An arginine on a surface loop is the landmark of this site on a CHAP domain-containing protein from Ruegeria: the starting minibinder packs against it, pairs with its charge and hydrogen-bonds to its backbone. All structures and binding effects here are computed, and none has been measured.

Target sequence: MALQEVSKKRARGQRVWCVPYARDLSGIEIRGNAKDWWGRAQQVFERGKEPVVGAVMSFRATRGMPLGHVAVVSDILTNREVIVNHANWHRNKVSLKMGVKDVSKNNDWTLVRVESQPGRYGNPYPVNGFIYPAVDE

Starting binder: SILEEMIEIAEILREATGDKSLKKLLKQLISFIKKVKKKEGLSPEERAEYINLIGRNLDEFGDLVAEDIEKRKKKNQ

Backbone model:
Amino acid sequence: MALQEVSKKRARGQRVWCVPYARDLSGIEIRGNAKDWWGRAQQVFERGKEPVVGAVMSFRATRGMPLGHVAVVSDILTNREVIVNHANWHRNKVSLKMGVKDVSKNNDWTLVRVESQPGRYGNPYPVNGFIYPAVDE
Amino acid sequence: SILEEMIEIAEILREATGDKSLKKLLKQLISFIKKVKKKEGLSPEERAEYINLIGRNLDEFGDLVAEDIEKRKKKNQ
């Protein structure tokens, strides 16, 4: 099987990706892979350690998630629980109203678990923080 | 196995791209898949989470490698 044929099959379907989805939903106009958003936001967008509705949660690149991930905060439930809308957390799907729990020792959102099934949470993933949309009219 | 197939796909992608950054990230992913393959005692749910994670990574790399190949074809024209 030719290498080109394998690549075409992977790109052929209608694909949803976390970056274009987060960019369209949040209005935070950063390009590149999700792992690049945290660094590229510096000096252009405010960044912080606390969730805000409309902010982008930036997942740190790891060996298991080498391109990182981005999700948009849609609701804040408790000091340790938010709701996100994002794409491609489940392969090629948009996920609405998905729970995310802060499981860090100091409640600083550096480590989270993402809802894998209603009421059940998956493996922990490190988080850089939140990128805030620009305050403009 | 599915994990062995995923390693093979990642290796194909790694060899196909001329982008040194993508090659490095794919090498890291291959190492990660090998570690998952060696894990014991995973519940069916935990295993499915790893398969989903690896699969979406391969989907993203597949797209990036395809873009790299297309760019290189146009430069050589």

That landmark is target Arg91. The binder has 77 residues in three helices, and helix 3 makes most of the contacts. Mutations are always in the binder, and each design is built on and compared with the best so far, the working design.

## Design 1

Alanine goes in place of Leu25, and leucine in place of both Gln28 and Phe61. Leu25 rests on target Pro66, Gln28 grazes target Arg63, and Phe61 covers target Pro66 and Leu67. For this variant, predicted affinity falls sharply. Leu28 meets Arg63, but Leu61 reaches only Leu67, and binder Glu49 loses hydrogen bonds to target Asn123 and Tyr125. Either loss could contribute.

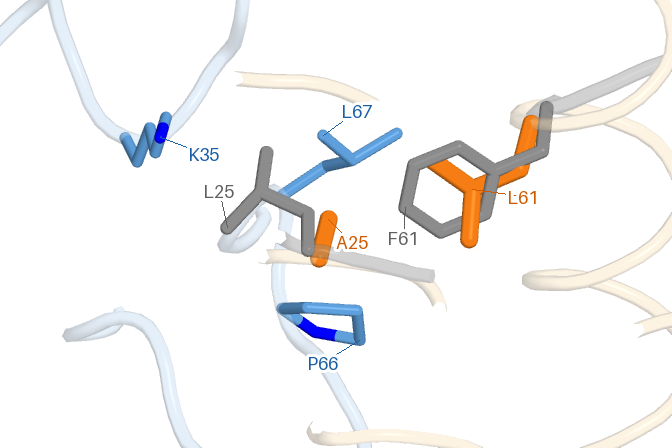
Leucine in place of Phe61 and alanine in place of Leu25 near target Pro66 and Leu67, with old side chains gray, new ones orange and target residues blue. Dashes in these pictures mark polar contacts in a single prediction; the text goes by what most predictions agree on, which may be fewer bonds.

## Design 2

Leucine goes in place of Gln28 and alanine in place of Gly55, residues that only brush target Arg63 and Arg91, respectively. With these in place, the target is predicted to be engaged far worse. No reliable bound structure emerges, so contacts cannot explain why.

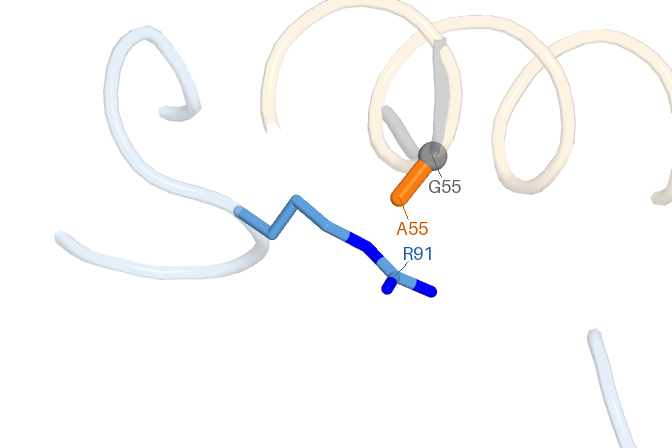
Alanine in place of Gly55 beside target Arg91, overlaid on the earlier pose.

## Design 3

This design has threonine in place of Ile9, serine in place of Ala16 and tryptophan in place of Phe61. Ile9 has no lasting target contact, Ala16 touches target Leu3, and Phe61 covers target Pro66 and Leu67. The binder should bind far less avidly. Its placement is uncertain; a more polar helix 1 or an oversized ring could be responsible.

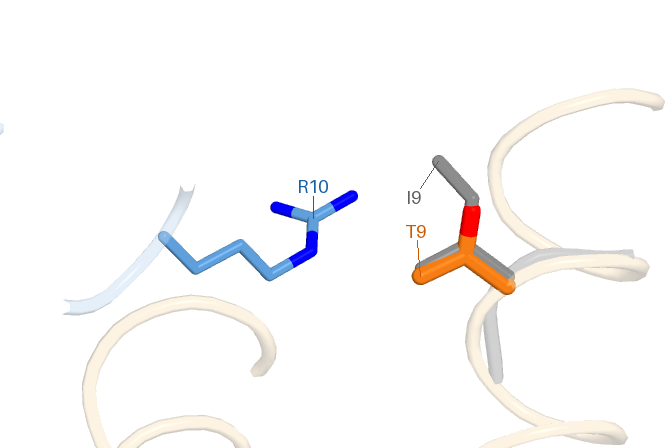
Threonine in place of Ile9 with target Arg10, overlaid on the earlier pose.

## Design 4

On helix 3, glutamate goes in place of Arg47, which has no steady target partner, and alanine in place of Gly55, which skims target Arg91. Together they give an improved predicted affinity. Ala55 packs against Arg91, and binder Arg56 gains a hydrogen bond to the backbone of target Asn88. Alanine may fill a gap and steady the helix, while the charge reversal may suit this arginine-rich site. Both mutations carry forward.

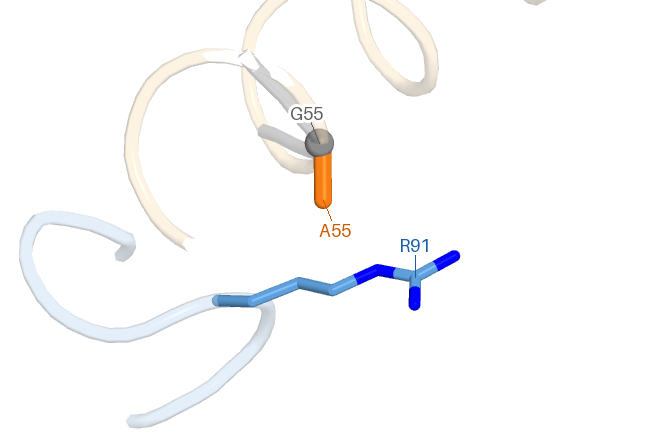
Alanine in place of Gly55 beside target Arg91.

## Design 5

Leucine goes in place of both Gln28, at the fringe of target Arg63, and Phe61, which lies on target Pro66 and Leu67. Relative to the new working design, computed affinity falls steeply. There is no dependable complex from which to read a cause.

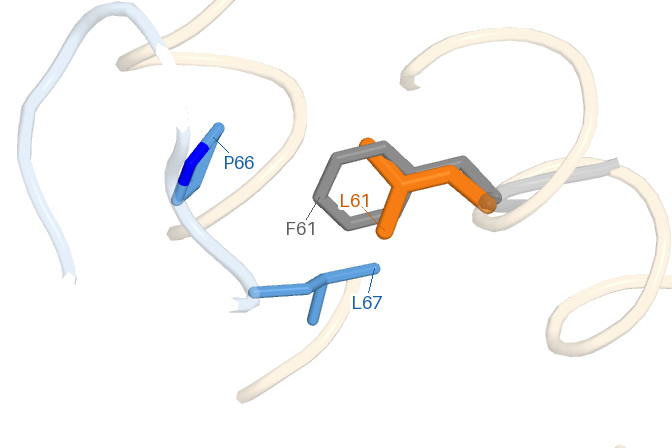
Leucine in place of Phe61 near target Pro66 and Leu67, overlaid on the earlier pose.

## Design 6

Glutamate goes in place of Gln28, which grazes target Arg63, and tyrosine in place of Glu49, which lies against target Gly122 and hydrogen-bonds to target Asn123 and Tyr125. With this pair, predicted engagement is far worse. The bound arrangement is unresolved, though a bulky phenol probably cannot reproduce the carboxylate's bonds.

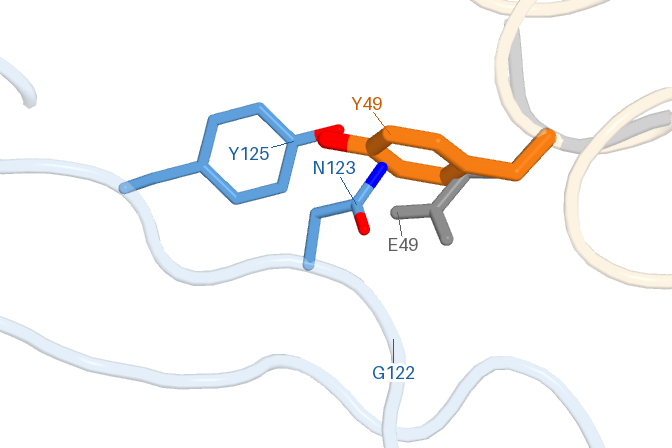
Tyrosine in place of Glu49 near target Gly122, Asn123 and Tyr125, overlaid on the earlier pose.

## Design 7

Tryptophan goes in place of Phe32, which leans on target Arg63 and Gly64, and histidine in place of Glu49, the partner of target Asn123 and Tyr125. This binder should bind much less avidly. It finds no convincing placement. Crowding at 32 and lost hydrogen bonds at 49 are both plausible.

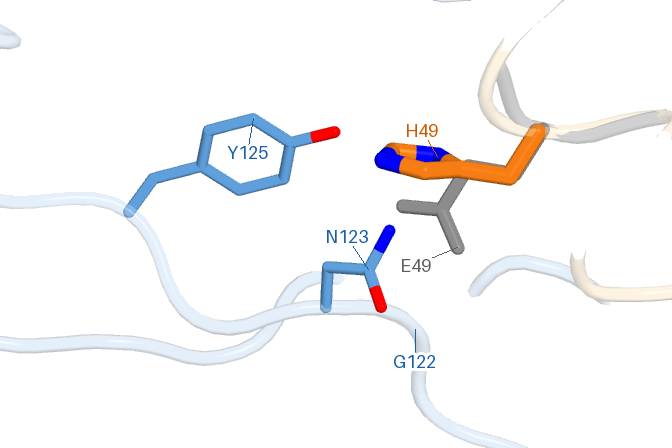
Histidine in place of Glu49 near target Gly122, Asn123 and Tyr125, overlaid on the earlier pose.

## Design 8

Tyrosine goes in place of Ser31, which lacks a steady contact, and isoleucine in place of Arg56, which lies along target Asn88, Trp89 and Arg91, hydrogen-bonding to the backbone of the first two. The pair badly compromises predicted affinity. Tyr31 reaches target Arg63, and Ile56 keeps the packing without the hydrogen bonds. Binder Glu49 also loses a bond to target Asn123, but neither mutation can be singled out.

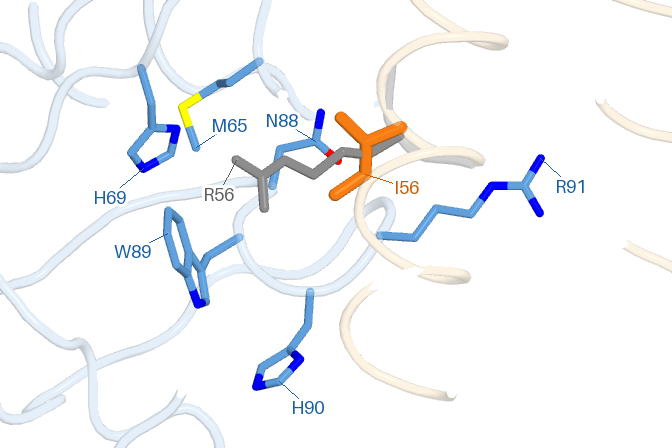
Isoleucine in place of Arg56 beside target Asn88, Trp89 and Arg91.

## Design 9

Aspartate goes in place of both Glu45 and Glu49, and leucine in place of Ala55. On the target, Glu45 pairs with Arg120, Glu49 bonds to Asn123 and Tyr125, and Ala55 touches Arg91. Modelled affinity falls. Asp45 and Leu55 keep their partners, but Asp49 abandons its own for a salt bridge with Arg120, suggesting that aspartate is too short for glutamate's job.

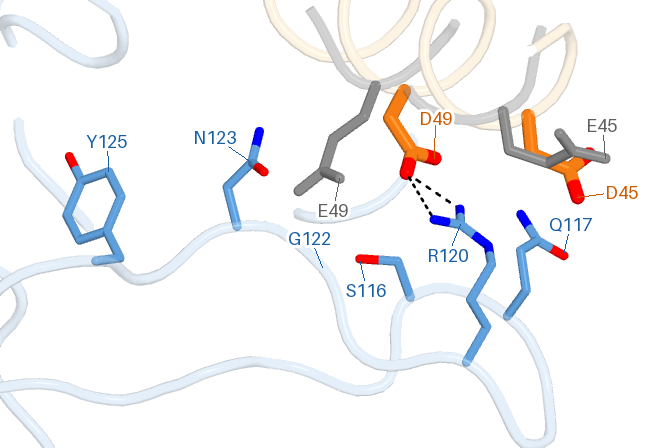
Aspartate in place of Glu45 and Glu49 near target Arg120, Asn123 and Tyr125.

## Design 10

Histidine goes in place of Arg56, which bonds to the backbone of target Asn88 and Trp89, and isoleucine in place of Phe61, which covers target Pro66 and Leu67. With both present, the target is expected to be engaged far worse. The complex is too uncertain to reveal a reason.

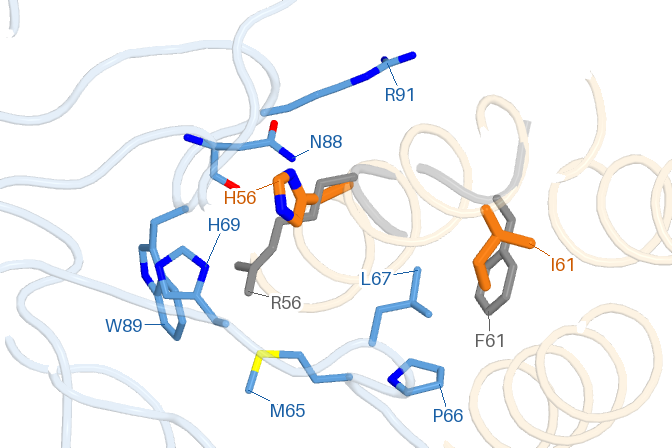
Histidine in place of Arg56 and isoleucine in place of Phe61 near target Pro66, Leu67, Asn88 and Trp89, overlaid on the earlier pose.

## Design 11

Lysine goes in place of Ile9, valine in place of Arg56 and leucine in place of Phe61. Ile9 has no steady contact, Arg56 lies along target Asn88, Trp89 and Arg91, and Phe61 covers target Pro66 and Leu67. This binder should bind more avidly, and all three mutations join the working design.

Val56 packs against Asn88 and Arg91 without backbone hydrogen bonds, Leu61 touches only Leu67, and Lys9 finds no partner. Binder Gln28, Glu45 and Asn57 gain packing on target Arg63, Arg120 and Pro66, respectively. Smaller side chains may let the helices settle differently, but the contacts do not fully explain the gain. Leu61 and the similar Ile56 both appeared in much poorer designs, so the combination seems to matter.

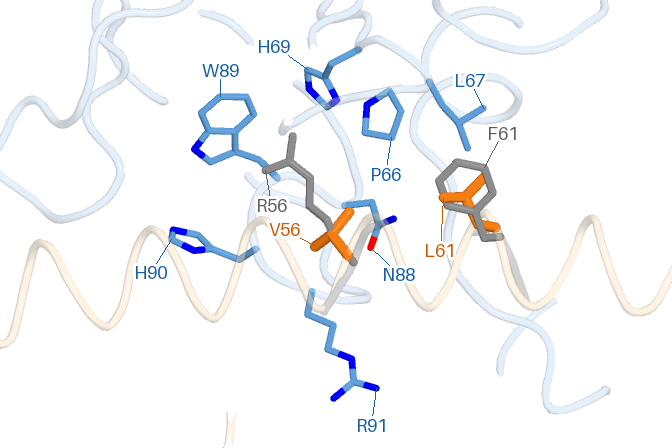
Valine in place of Arg56 and leucine in place of Phe61 near target Leu67, Asn88 and Arg91.

## Design 12

Aspartate goes in place of Glu15, alanine in place of Leu25 and glutamine in place of Glu60. Glu15 has no regular partner, Leu25 touches target Pro66, and Glu60 rests on target Leu67 while hydrogen-bonding to target Asn88. Introduced together, they leave predicted affinity about the same and are not kept. Gln60 loses the hydrogen bond, but packing on Pro66 and Leu67 survives, which may be enough.

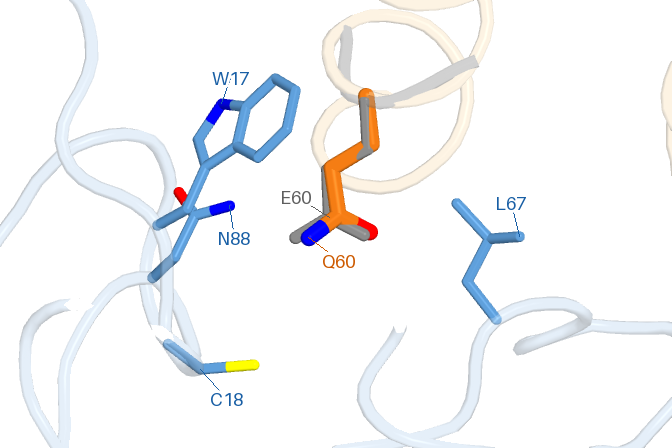
Glutamine in place of Glu60 near target Trp17, Leu67 and Asn88.

## Design 13

Alanine goes in place of Leu25, leucine in place of Gln28 and glutamine in place of Glu60. The old residues lie against target Pro66, Arg63 and Leu67, respectively. Predicted affinity stays roughly level, and the working design stands. All that packing remains, and Gln60 trades the bond to target Asn88 for contact with target Trp17, perhaps an even exchange.

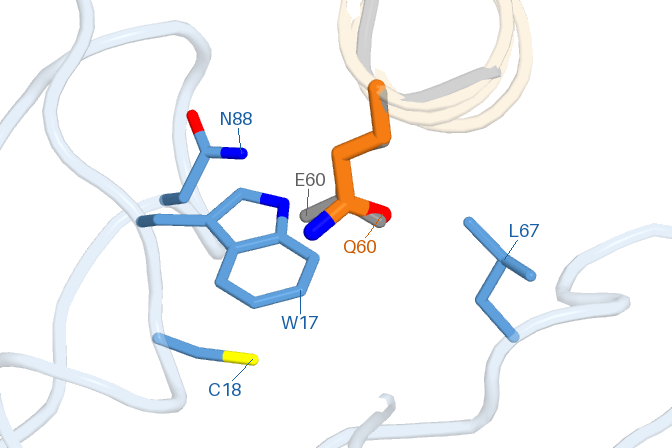
Glutamine in place of Glu60 with target Trp17, Cys18, Leu67 and Asn88.

## Design 14

Leucine goes in place of Ala55, beside target Arg91, and aspartate in place of Asn57, which touches target Pro66 and hydrogen-bonds to the backbone of target Gly64. With these in place, modelled engagement is worse. Leu55 still meets Arg91, while Asp57 bonds to the backbone of target Leu67 instead. Aspartate lacks the amide's hydrogen-bond donor, which may explain the switch, though leucine's bulk could also contribute to the decline.

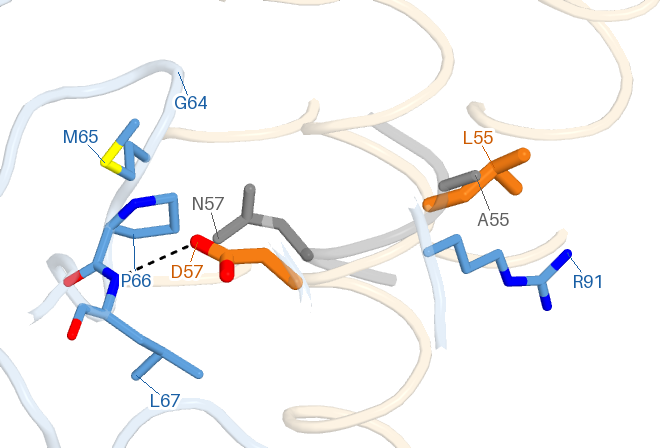
Aspartate in place of Asn57 and leucine in place of Ala55 near target Gly64, Leu67 and Arg91.

## Design 15

Glutamate goes in place of Leu25, lysine in place of Leu53 and histidine in place of Asp59. On the target, Leu25 touches Pro66, Leu53 covers Gly64 and Met65, and Asp59 forms salt bridges with Arg15 and Arg91. This binder should bind far less avidly. Glu25 gains a salt bridge to target Lys35, but Lys53 shifts to target Trp89 and Tyr125, and His59 bridges neither arginine. The lost hydrophobic fit and charge pairing probably outweigh the gain.

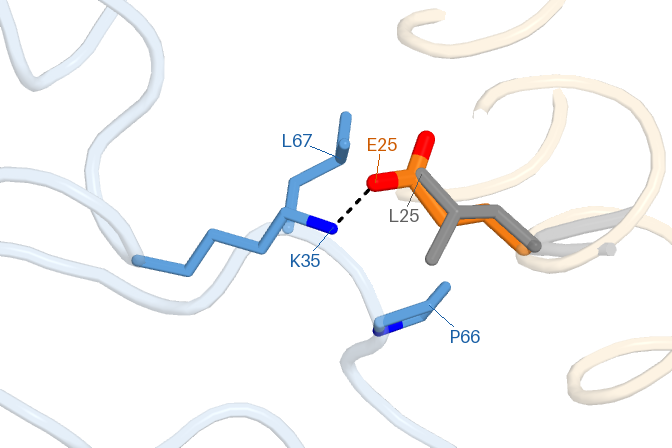
Glutamate in place of Leu25 near target Lys35, Pro66 and Leu67.

## Design 16

Alanine goes in place of Leu25 and leucine in place of Gln28, where helix 2 meets target Pro66 and Arg63. Computed affinity is essentially conserved, and neither mutation is kept. Both contacts persist, and binder Leu29 reaches target Gly64. Leu28 thus seems tolerated in this background, despite appearing in earlier steep declines.

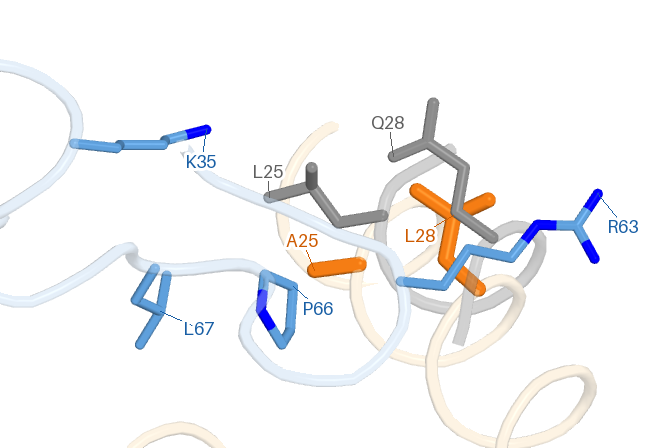
Alanine in place of Leu25 and leucine in place of Gln28 near target Arg63 and Pro66.

## Design 17

Alanine goes in place of Ser31, which now hydrogen-bonds to target Arg63, and methionine in place of Asn57, which bonds to the backbone of target Gly64. For this variant, predicted affinity falls a long way. No trustworthy pose results. Neither new side chain can make the old hydrogen bond, which is a plausible cause.

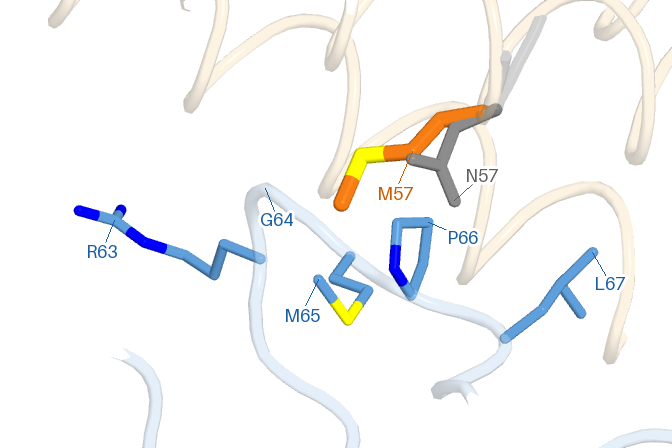
Methionine in place of Asn57 beside target Arg63 through Leu67, overlaid on the earlier pose.

## Design 18

Lysine goes in place of Glu8, alanine in place of Leu25 and glutamine in place of Glu60. Glu8 has no lasting contact, Leu25 touches target Pro66, and Glu60 meets target Leu67 and Asn88. The target is predicted to be engaged about as well as by the working design, which stays. Lys8 finds no partner, Ala25 retains Pro66, and Gln60 lies against target Trp17 and Leu67, again suggesting that packing suffices here.

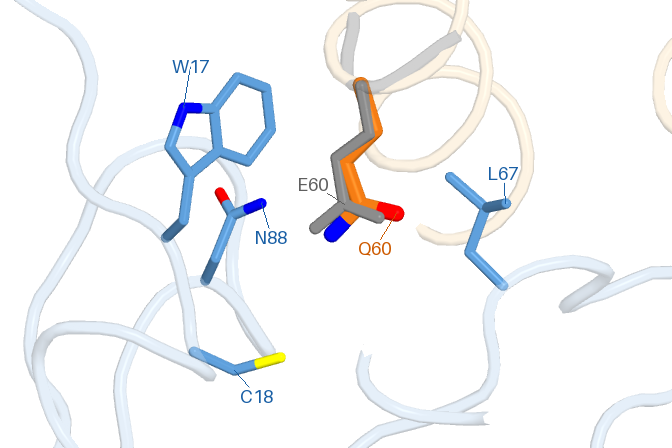
Glutamine in place of Glu60 beside target Trp17, Leu67 and Asn88.

## What this target wants

Design 11 is the overall best, predicted to bind far better than the start. It carries lysine in place of Ile9, glutamate in place of Arg47, alanine in place of Gly55, valine in place of Arg56 and leucine in place of Phe61.

Final binder: SILEEMIEKAEILREATGDKSLKKLLKQLISFIKKVKKKEGLSPEEEAEYINLIAVNLDELGDLVAEDIEKRKKKNQ

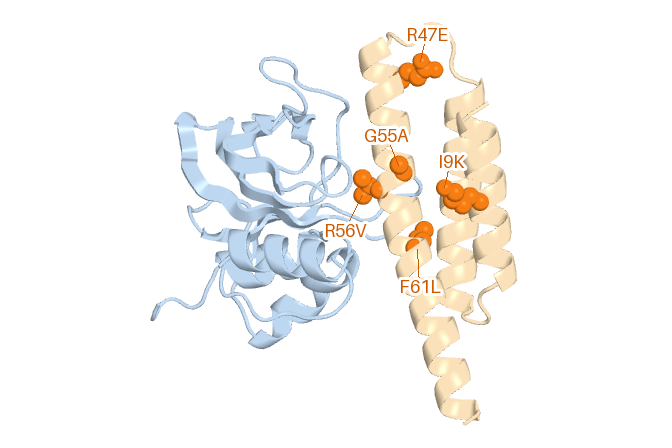
The final complex, with the target pale blue, the binder pale orange and side chains that differ from the start as orange spheres.

The predictions favor a helix 3 that matches the target's loops with well-placed polar groups and compact hydrophobic side chains. That means glutamate at 49 to reach target Asn123 and Tyr125, leucine at 53 over target Gly64 and Met65, asparagine at 57 for the Gly64 backbone, and aspartate at 59 between target Arg15 and Arg91. Alanine at 55, valine at 56 and leucine at 61 complete the best combination, though none was tested alone. Binder Asn52, which bonds to the backbone of target Trp89 and Arg91, and binder Asp63 and Leu64, which meet target Trp17, were never varied.

Helix 2 adds Ser31 and Phe32 against target Arg63. In the final background, binder positions 25, 28 and 60 accept alanine, leucine and glutamine, respectively, with little predicted change.

With the caution that every mutation came in a group, the predictions argue against shorter or aromatic residues at 49, a charge at 53, leucine at 55, losing the amide at 57 or the acid at 59, and tryptophan at 32 or 61.